# Tuning a minibinder against an Imm-5-like domain

A tyrosine sits on a loop at the edge of an otherwise largely helical binding site. It belongs to the target, an Imm-5-like domain-containing protein from *Candidatus* Scalindua sp., which was paired here with a three-helix minibinder of 64 residues.

Target sequence: MKKQIKKLKKLDPCVEAIEWLKDQDNRQQAWNDCGRGDWMLWLLGKQSGPPEGKKRKLLVLACCECAKLSLKYVKKGEKKPLIAIETAEKWVNGEATINEVRTAYAYAYASAASAAYASAAYAGVLKECADIVIKHYPEAPKL

Starting binder: MTRAERRRLDRLADQVPDPLVLFMRRVFRLLSPSPEDDPEAYREFAAAERRLRAYLERYLERQR

The predicted pose of the binder on its target:
């Protein structure tokens, strides 16, 4: 793992991820066993190409699937997070402009003040997200 | 938004245990406009990120 960690450090990763990786056997095993979907999406983002390219659009869909895991914790009646996610999906399908997605996400941020989501569910959501990432990206990204 | 401001926002977001904000922010960053290609969209994104920073700062204050 030392060579992989040296390469990853050039991307300015979270210190916690580096410390976790020190105890892993190899790149593919670490990917398969990672319970942190946020770390995995971050790494995929570094390699996702231009903003409106096919690789970027596929990654946006995976991120949307992960974000949907938290919709059940959103305050009843609050639709802005769902609208933002759906608008991003529409953009991937050519049914919305990138600026429409940007506007919808800006509004969802403003309503995130109701985001008192249970911290006890946090680790479980990150693990479910890791499973979603593995479903779409079964091979560990090469550094 | 400057590189330093973005790093500060990243540090604040890492302290908030809110997976919806975390993953929506991933999408937001994937959609970031270039200031050279679309300066108006860049300004709108920067304003939205400043609002998120204000929210995260208030959230962390309420936790103390």
């Amino acid at each position: 793992m030392k060579k992989q960690i040296k390469k990853l450090k050039k991307l300015d990763p979270c210190v916690e991820a580096i410390e976790w990786l020190k105890d892993q056997d190899n790149r593919q095993q670490a990917w398969n066993d990672c319970g942190r979907g946020d770390w995995m999406l971050w790494l995929l983002g570094k390699q996702s190409g231009p903003p409106e390219g096919k690789k970027r659009k596929l990654l946006v869909l995976a991120c949307c699937e992960c974000a949907k895991l938290s919709l059940k914790y959103v305050k009843k009646g609050e639709k802005k997070p769902l609208i933002a996610i759906e608008t991003a999906e529409k953009w991937v399908n050519g049914e919305a402009t990138i600026n429409e997605v940007r506007t919808a996400y800006a509004y969802a941020y403003a309503s995130a003040a109701s985001a008192a989501y249970a911290s006890a569910a946090y680790a479980g959501v990150l693990k479910e997200c890791a499973d979603i990432v593995i479903k779409h990206y079964p091979e560990a990204p090469k550094l | 938004m400057t590189r330093a401001e973005r790093r500060r926002l990243d540090r604040l977001a890492d302290q908030v245990p809110d997976p919806l904000v975390l993953f929506m922010r991933r999408v937001f960053r994937l959609l970031s406009p270039s200031p050279e290609d679309d300066p108006e969209a860049y300004r709108e994104f920067a304003a939205a990120e400043r609002r998120l920073r204000a929210y995260l700062e208030r959230y962390l204050e309420r936790q103390r």

All structures and binding outcomes below were computed, and none was measured. A script chose the mutations, applying each design's changes to the running best. Mutated residues always belong to the binder, and the residues they touch belong to the target.

## 1. Phe45Trp

Phe45, on the binder's third helix, rested against the target's Arg102. The binder with Phe45Trp was predicted to outbind the starting design, and it became the running best. The tryptophan made no consistent contact with the target, so the interface offered no clear explanation.

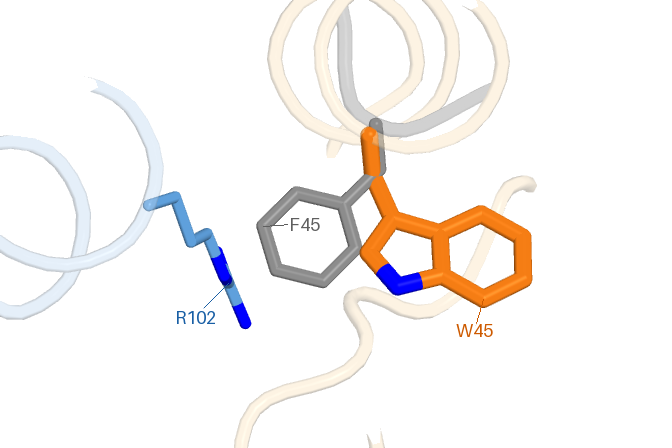
Phe45Trp near Arg102, with the old side chain in gray, the new one in orange and target residues in blue. Here and below, any dashes link polar atoms that lie close in one sampled model; only those that persist from model to model count as bonds in the text.

## 2. Pro17Arg

Pro17, in the loop before the binder's second helix, touched Ala116 and Tyr122. Pro17Arg probably made a better binder, according to the prediction, and was kept. Arginine retained the Tyr122 contact. Its long side chain can lie along an aromatic ring, and removing proline may have let the loop settle more comfortably.

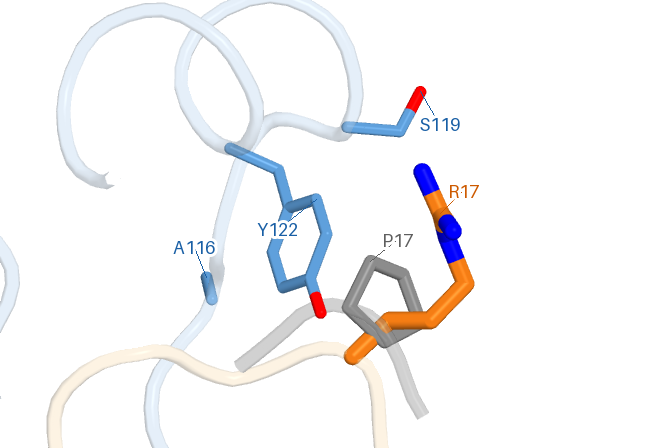
Pro17Arg with the target's Ala116, Ser119 and Tyr122.

## 3. Asp18Asn

In the same loop, Asp18 leaned on the target's Tyr117. The computed call on Asp18Asn was better, and it was carried forward. Asparagine kept that contact and hydrogen-bonded to Tyr117 and the Ala112 backbone, while the backbone of binder Leu20 also bonded to Tyr117. An amide can donate hydrogen bonds where a charged aspartate cannot, which likely suited this edge of the site.

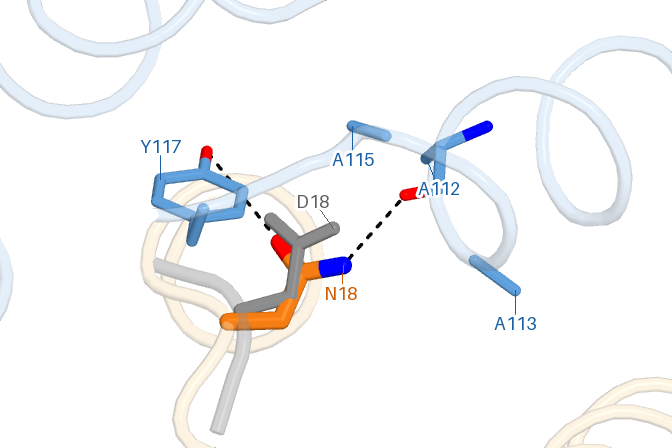
Asp18Asn with the target's Ala112, Ala113, Ala115 and Tyr117.

## 4. Leu30Val

Leu30, late in the second helix, nestled against Arg56, Leu59 and Val60, and made a backbone hydrogen bond to Arg56. Leu30Val reduced predicted target engagement and was dropped. Valine kept the other contacts but lost Leu59, suggesting that this hydrophobic patch needed leucine's reach.

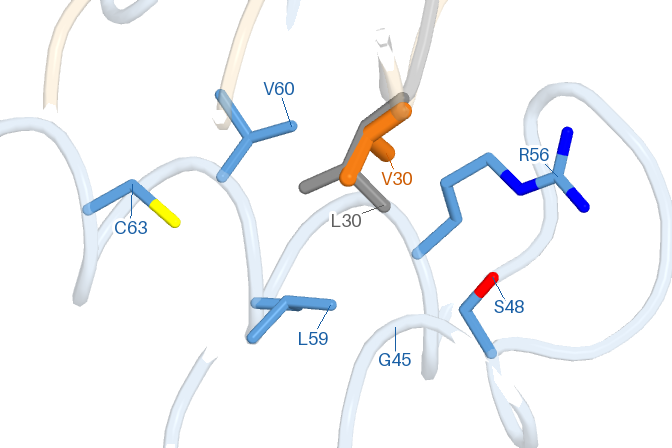
Leu30Val with the target's Arg56, Leu59 and Val60.

## 5. Leu52Met

Leu52, on the third helix, lay against Tyr109. With Leu52Met, the binder was expected to bind less tightly, so leucine stayed. Methionine still touched Tyr109, but elsewhere binder Phe28 lost Tyr105 and contacts with Tyr117 thinned. The more flexible side chain may have braced the helices less well.

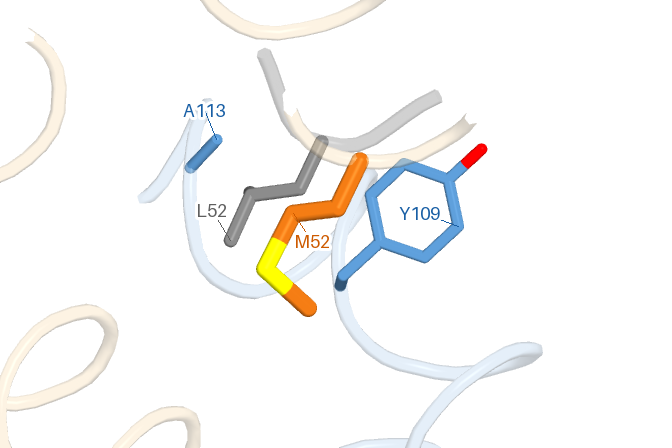
Leu52Met with the target's Tyr109 and Ala113.

## 6. Tyr55Phe

Further along that helix, Tyr55 touched Tyr109 and Ala110. The model indicated that, should Tyr55Phe be made, recognition would continue about unaltered, and the running best stood. Phenylalanine contacted Ala110 and Ala113 instead, so the hydroxyl appeared dispensable.

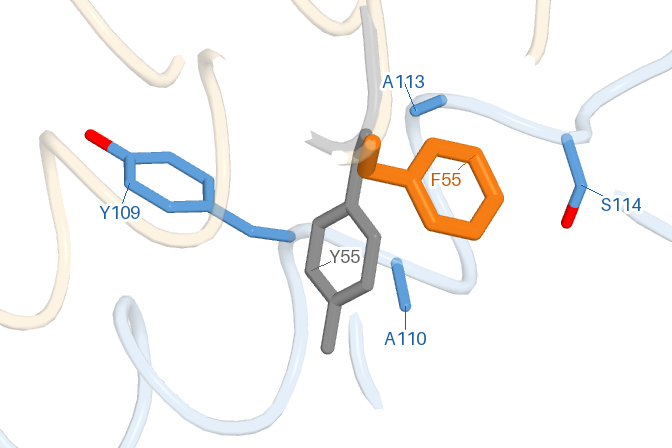
Tyr55Phe with the target's Tyr109, Ala110 and Ala113.

## 7. Met24Arg and Phe28Val

On the second helix, Met24 touched Pro81 and Tyr105, while Phe28 lay against Arg102, Tyr105 and Tyr109. The binder with Met24Arg and Phe28Val was predicted to underperform the running best by a wide margin and was discarded. It could not be placed reliably on the target. Burying a charge and removing a large ring were both plausible causes, but this design could not separate them.

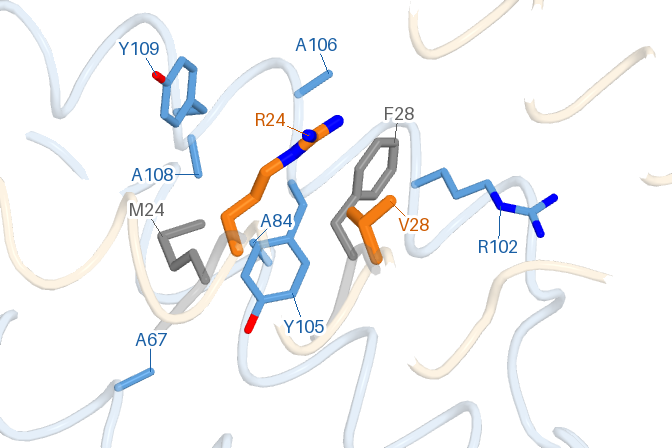
Met24Arg and Phe28Val with the target's Arg102, Tyr105, Ala108 and Tyr109.

## 8. Tyr59Gln

Tyr59, near the end of the third helix, only grazed Ala113. Tyr59Gln was modelled as a likely better binder and became the running best. Glutamine hydrogen-bonded to the Ala113 backbone, and binder Val27 picked up Val60. A slimmer polar side chain may have fitted this rim better than a bulky ring, with or without the bond.

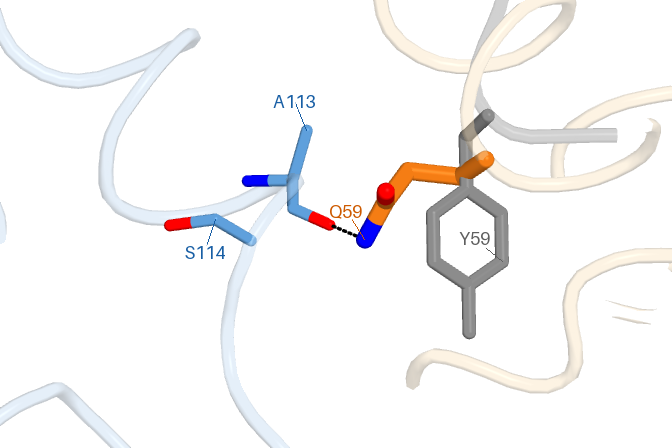
Tyr59Gln with the target's Ala113 and Ser114.

## 9. Met24Ile

This design changed Met24 alone, where it met Pro81 and Tyr105. The predicted call on Met24Ile was no real difference, and methionine was retained. Isoleucine traded Pro81 for Tyr109 while holding Tyr105, so another hydrophobic shape seemed acceptable. Binder Gln59 lost its hydrogen bond at no evident cost.

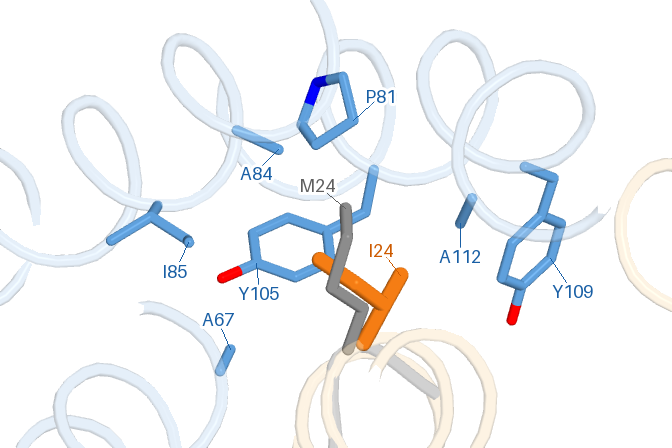
Met24Ile with the target's Pro81, Tyr105 and Tyr109.

## 10. Pro33Asp

Pro33, in the loop after the second helix, sat against Arg102. Computed engagement fell with Pro33Asp, and it was set aside. Aspartate formed no salt bridge with Arg102 and merely brushed Pro51, while binder Arg3 lost its salt bridge to the target's Asp12. Proline's rigidity may have helped hold the loop in place.

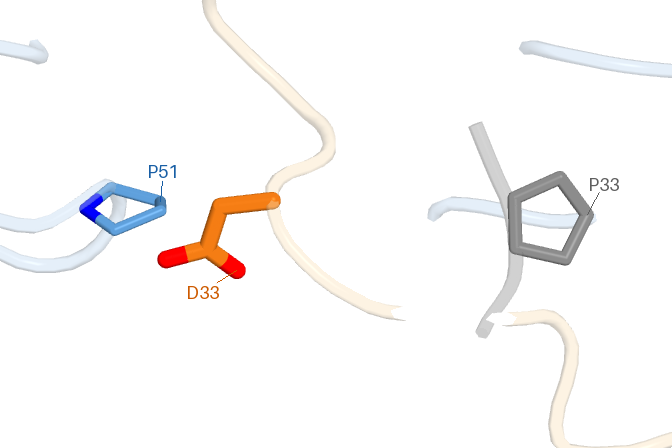
Pro33Asp near the target's Pro51, with the old binder laid onto the new pose.

## 11. Tyr55Ile

Tyr55 still rested on Tyr109 and Ala110. With Tyr55Ile, the binder was expected to bind about as tightly, and the running best was unchanged. Isoleucine touched only Ala110. Taken with the phenylalanine result, this suggested that neither the ring nor the hydroxyl was essential.

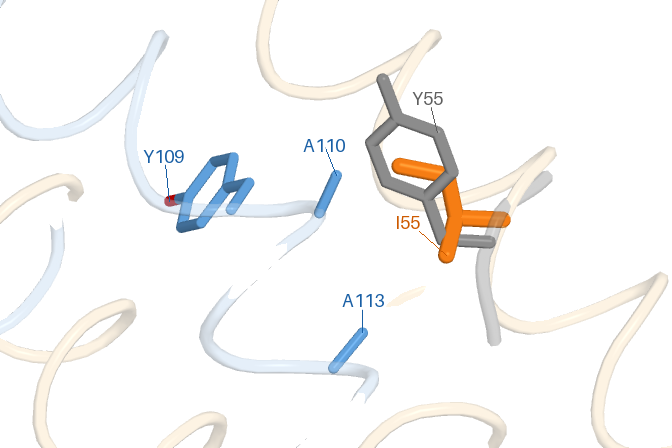
Tyr55Ile with the target's Tyr109, Ala110 and Ala113.

## 12. Phe23Gln

Phe23, on the second helix, reached in among Asp38, Leu41, Cys66, Ala67, Leu126 and Cys129. Recognition was forecast to stay much the same under Phe23Gln, which was not adopted. Glutamine kept Cys66, Ala67 and Cys129. The contacts did not explain why losing the rest cost so little.

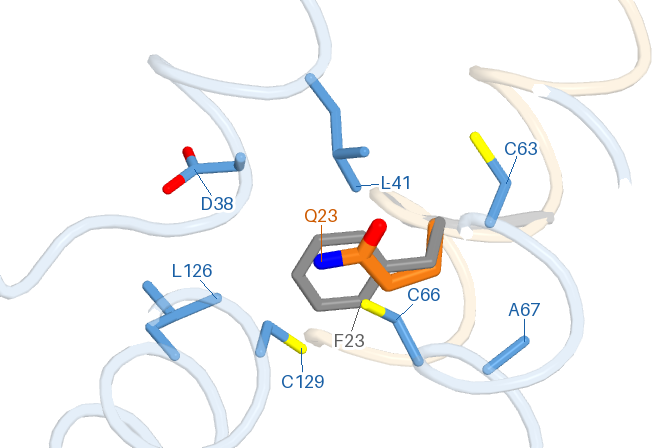
Phe23Gln with the target's Asp38, Leu41, Cys66, Ala67, Leu126 and Cys129.

## 13. Met24Glu

Met24 remained against Pro81 and Tyr105. The binder with Met24Glu was predicted to fall far short of the running best and was rejected. Glutamate lay among Tyr105, Ala108 and Tyr109, and binder Leu20 lost Ala67 and its bond to Tyr117. Since isoleucine was tolerated, the likely problem was a charge buried in a largely nonpolar spot.

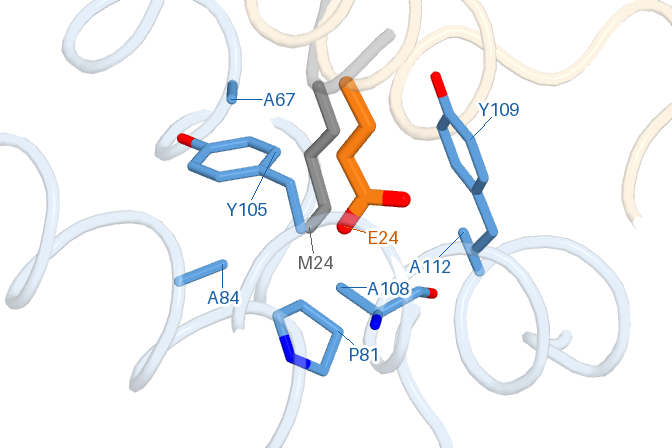
Met24Glu with the target's Pro81, Tyr105, Ala108 and Tyr109.

## 14. Val21Ala and Met24Ile

Val21, early in the second helix, covered Ala112 and Ala113, and Met24 touched Pro81 and Tyr105. Val21Ala with Met24Ile probably made a much worse binder, by the prediction, and the pair was dropped. Alanine scarcely reached Ala112, while isoleucine contacted Tyr105, Tyr109 and Ala112. Met24Ile alone had been neutral, so the loss of valine's bulk was the likely cause, at least in this combination.

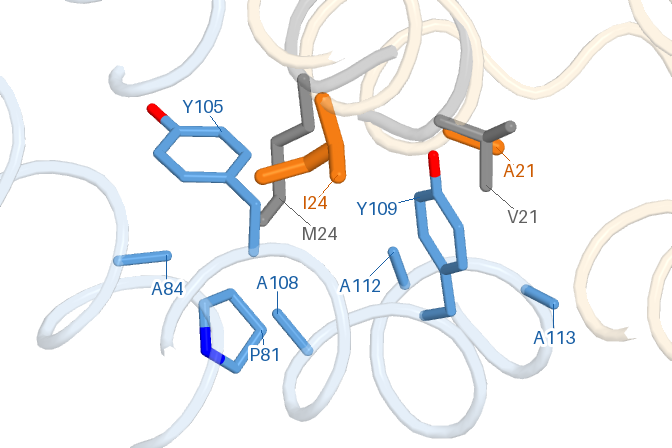
Val21Ala and Met24Ile with the target's Tyr105, Tyr109, Ala112 and Ala113.

## 15. Glu49Asp

Glu49, on the third helix, hydrogen-bonded to Tyr109. The computed call on Glu49Asp was worse, so glutamate stayed. Aspartate hardly touched the tyrosine. It carries the same charge but is one carbon shorter, apparently too short to make the bond.

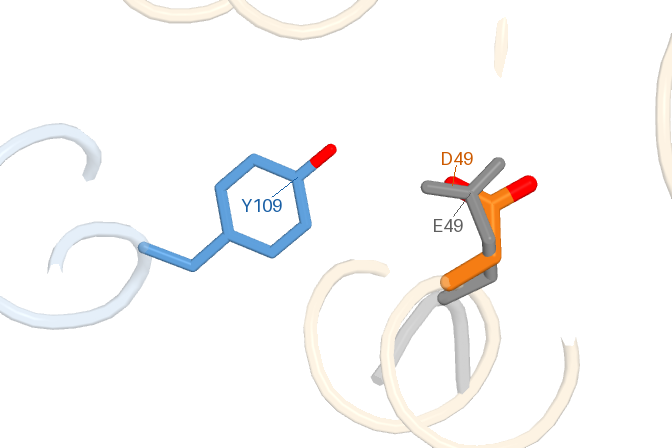
Glu49Asp with the target's Tyr109.

## 16. Asp14Ala

Asp14, on the first helix, sat close to the like charge of the target's Asp38. Predicted engagement with Asp14Ala was comparable to the running best, which stood. Alanine removed the charge and just skimmed Tyr122. Any repulsion may have been mild, or offset by the target's nearby Arg36.

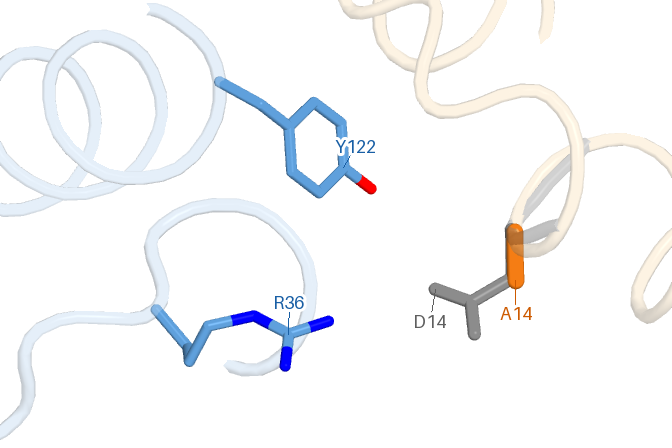
Asp14Ala with the target's Arg36 and Tyr122.

## 17. Leu22Ala

Leu22, on the second helix, touched Asp38 and Tyr122. With Leu22Ala, binding was expected to be about as tight, and leucine was left in place. Alanine had no lasting target contact, implying that leucine's packing here contributed little.

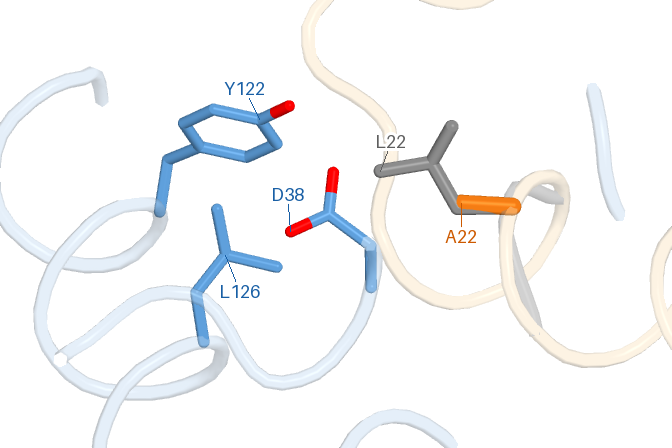
Leu22Ala with the target's Asp38, Tyr122 and Leu126.

## 18. Val27Thr and Ser32Glu

Val27, on the second helix, met Val60, Cys63 and Tyr105, while Ser32, in the following loop, grazed Arg102. Recognition was predicted to improve with Val27Thr and Ser32Glu, and both were kept. Threonine held Val60 and Tyr105 but lost Cys63, and glutamate still only grazed Arg102. Further away, the backbones of binder Val16 and Arg17 bonded to Tyr117, replacing the bond from Leu20. That rearrangement may have helped, but neither mutation could be credited alone.

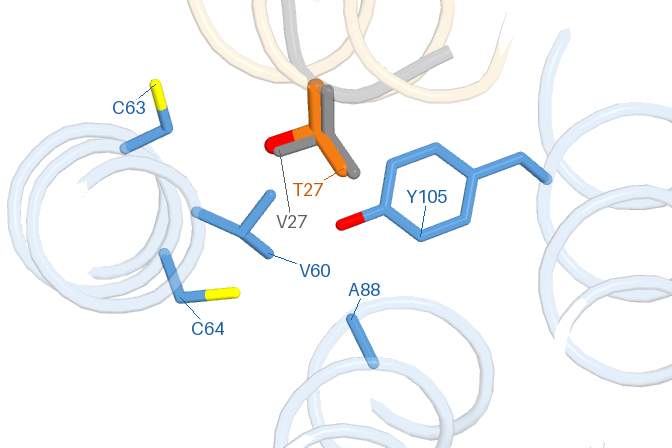
Val27Thr with the target's Val60, Cys63 and Tyr105.

## 19. Gln59Glu

Gln59 hydrogen-bonded to the Ala113 backbone. The binder with Gln59Glu was predicted to roughly match the running best and did not replace it. Glutamate only brushed Ala113 and Ser114, and binder Val16 and Arg17 lost their bonds to Tyr117. The advantage over tyrosine at position 59 therefore seemed not to depend on glutamine's hydrogen bond.

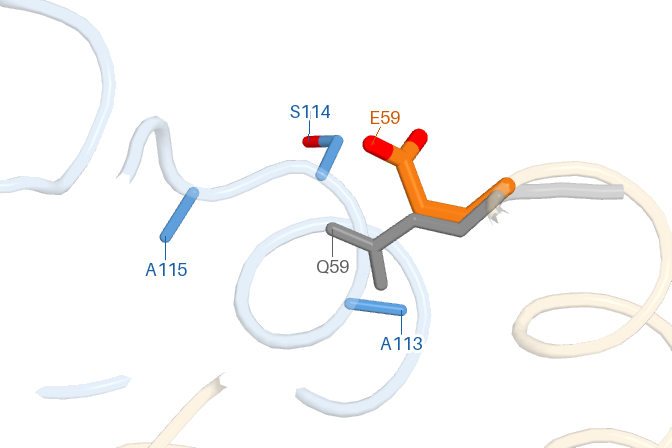
Gln59Glu with the target's Ala113, Ser114 and Ala115.

## The final design

Design 18 was the overall best, carrying Pro17Arg, Asp18Asn, Val27Thr, Ser32Glu, Phe45Trp and Tyr59Gln. It was predicted to bind far better than the starting design, with a confidently modelled interface.

Final binder: MTRAERRRLDRLADQVRNPLVLFMRRTFRLLEPSPEDDPEAYREWAAAERRLRAYLERQLERQR

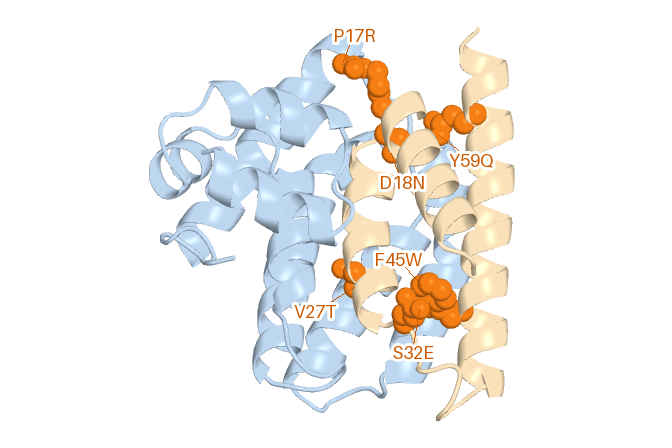
The final complex, with the target in pale blue, the binder in pale orange and side chains that differ from the start as orange spheres.

## What this target wants

The predictions favored a largely hydrophobic second helix on the binder, with Val21 over the target's Ala112 and Ala113, methionine or isoleucine at 24 against Tyr105, and Leu30 reaching Leu59. Binder Leu20, Phe28 and Leu31 also packed against the target, though none was tested alone. On the third helix, Leu52 and the full reach of Glu49 were preferred beside the target's Tyr109.

Around the edges, the predictions favored arginine at binder position 17, a hydrogen-bond-donating asparagine at 18 near the target's Tyr117 loop, proline at 33, and glutamine or glutamate at 59. Trp45 and the Thr27 and Glu32 pair were also favored, for less clear reasons. Binder positions 14, 22, 23 and 55 tolerated the substitutions tried, despite Phe23's extensive packing.

The changes to avoid, by these predictions, were a charge at binder position 24, shorter side chains at 21, 30 or 49, methionine at 52 and aspartate at 33.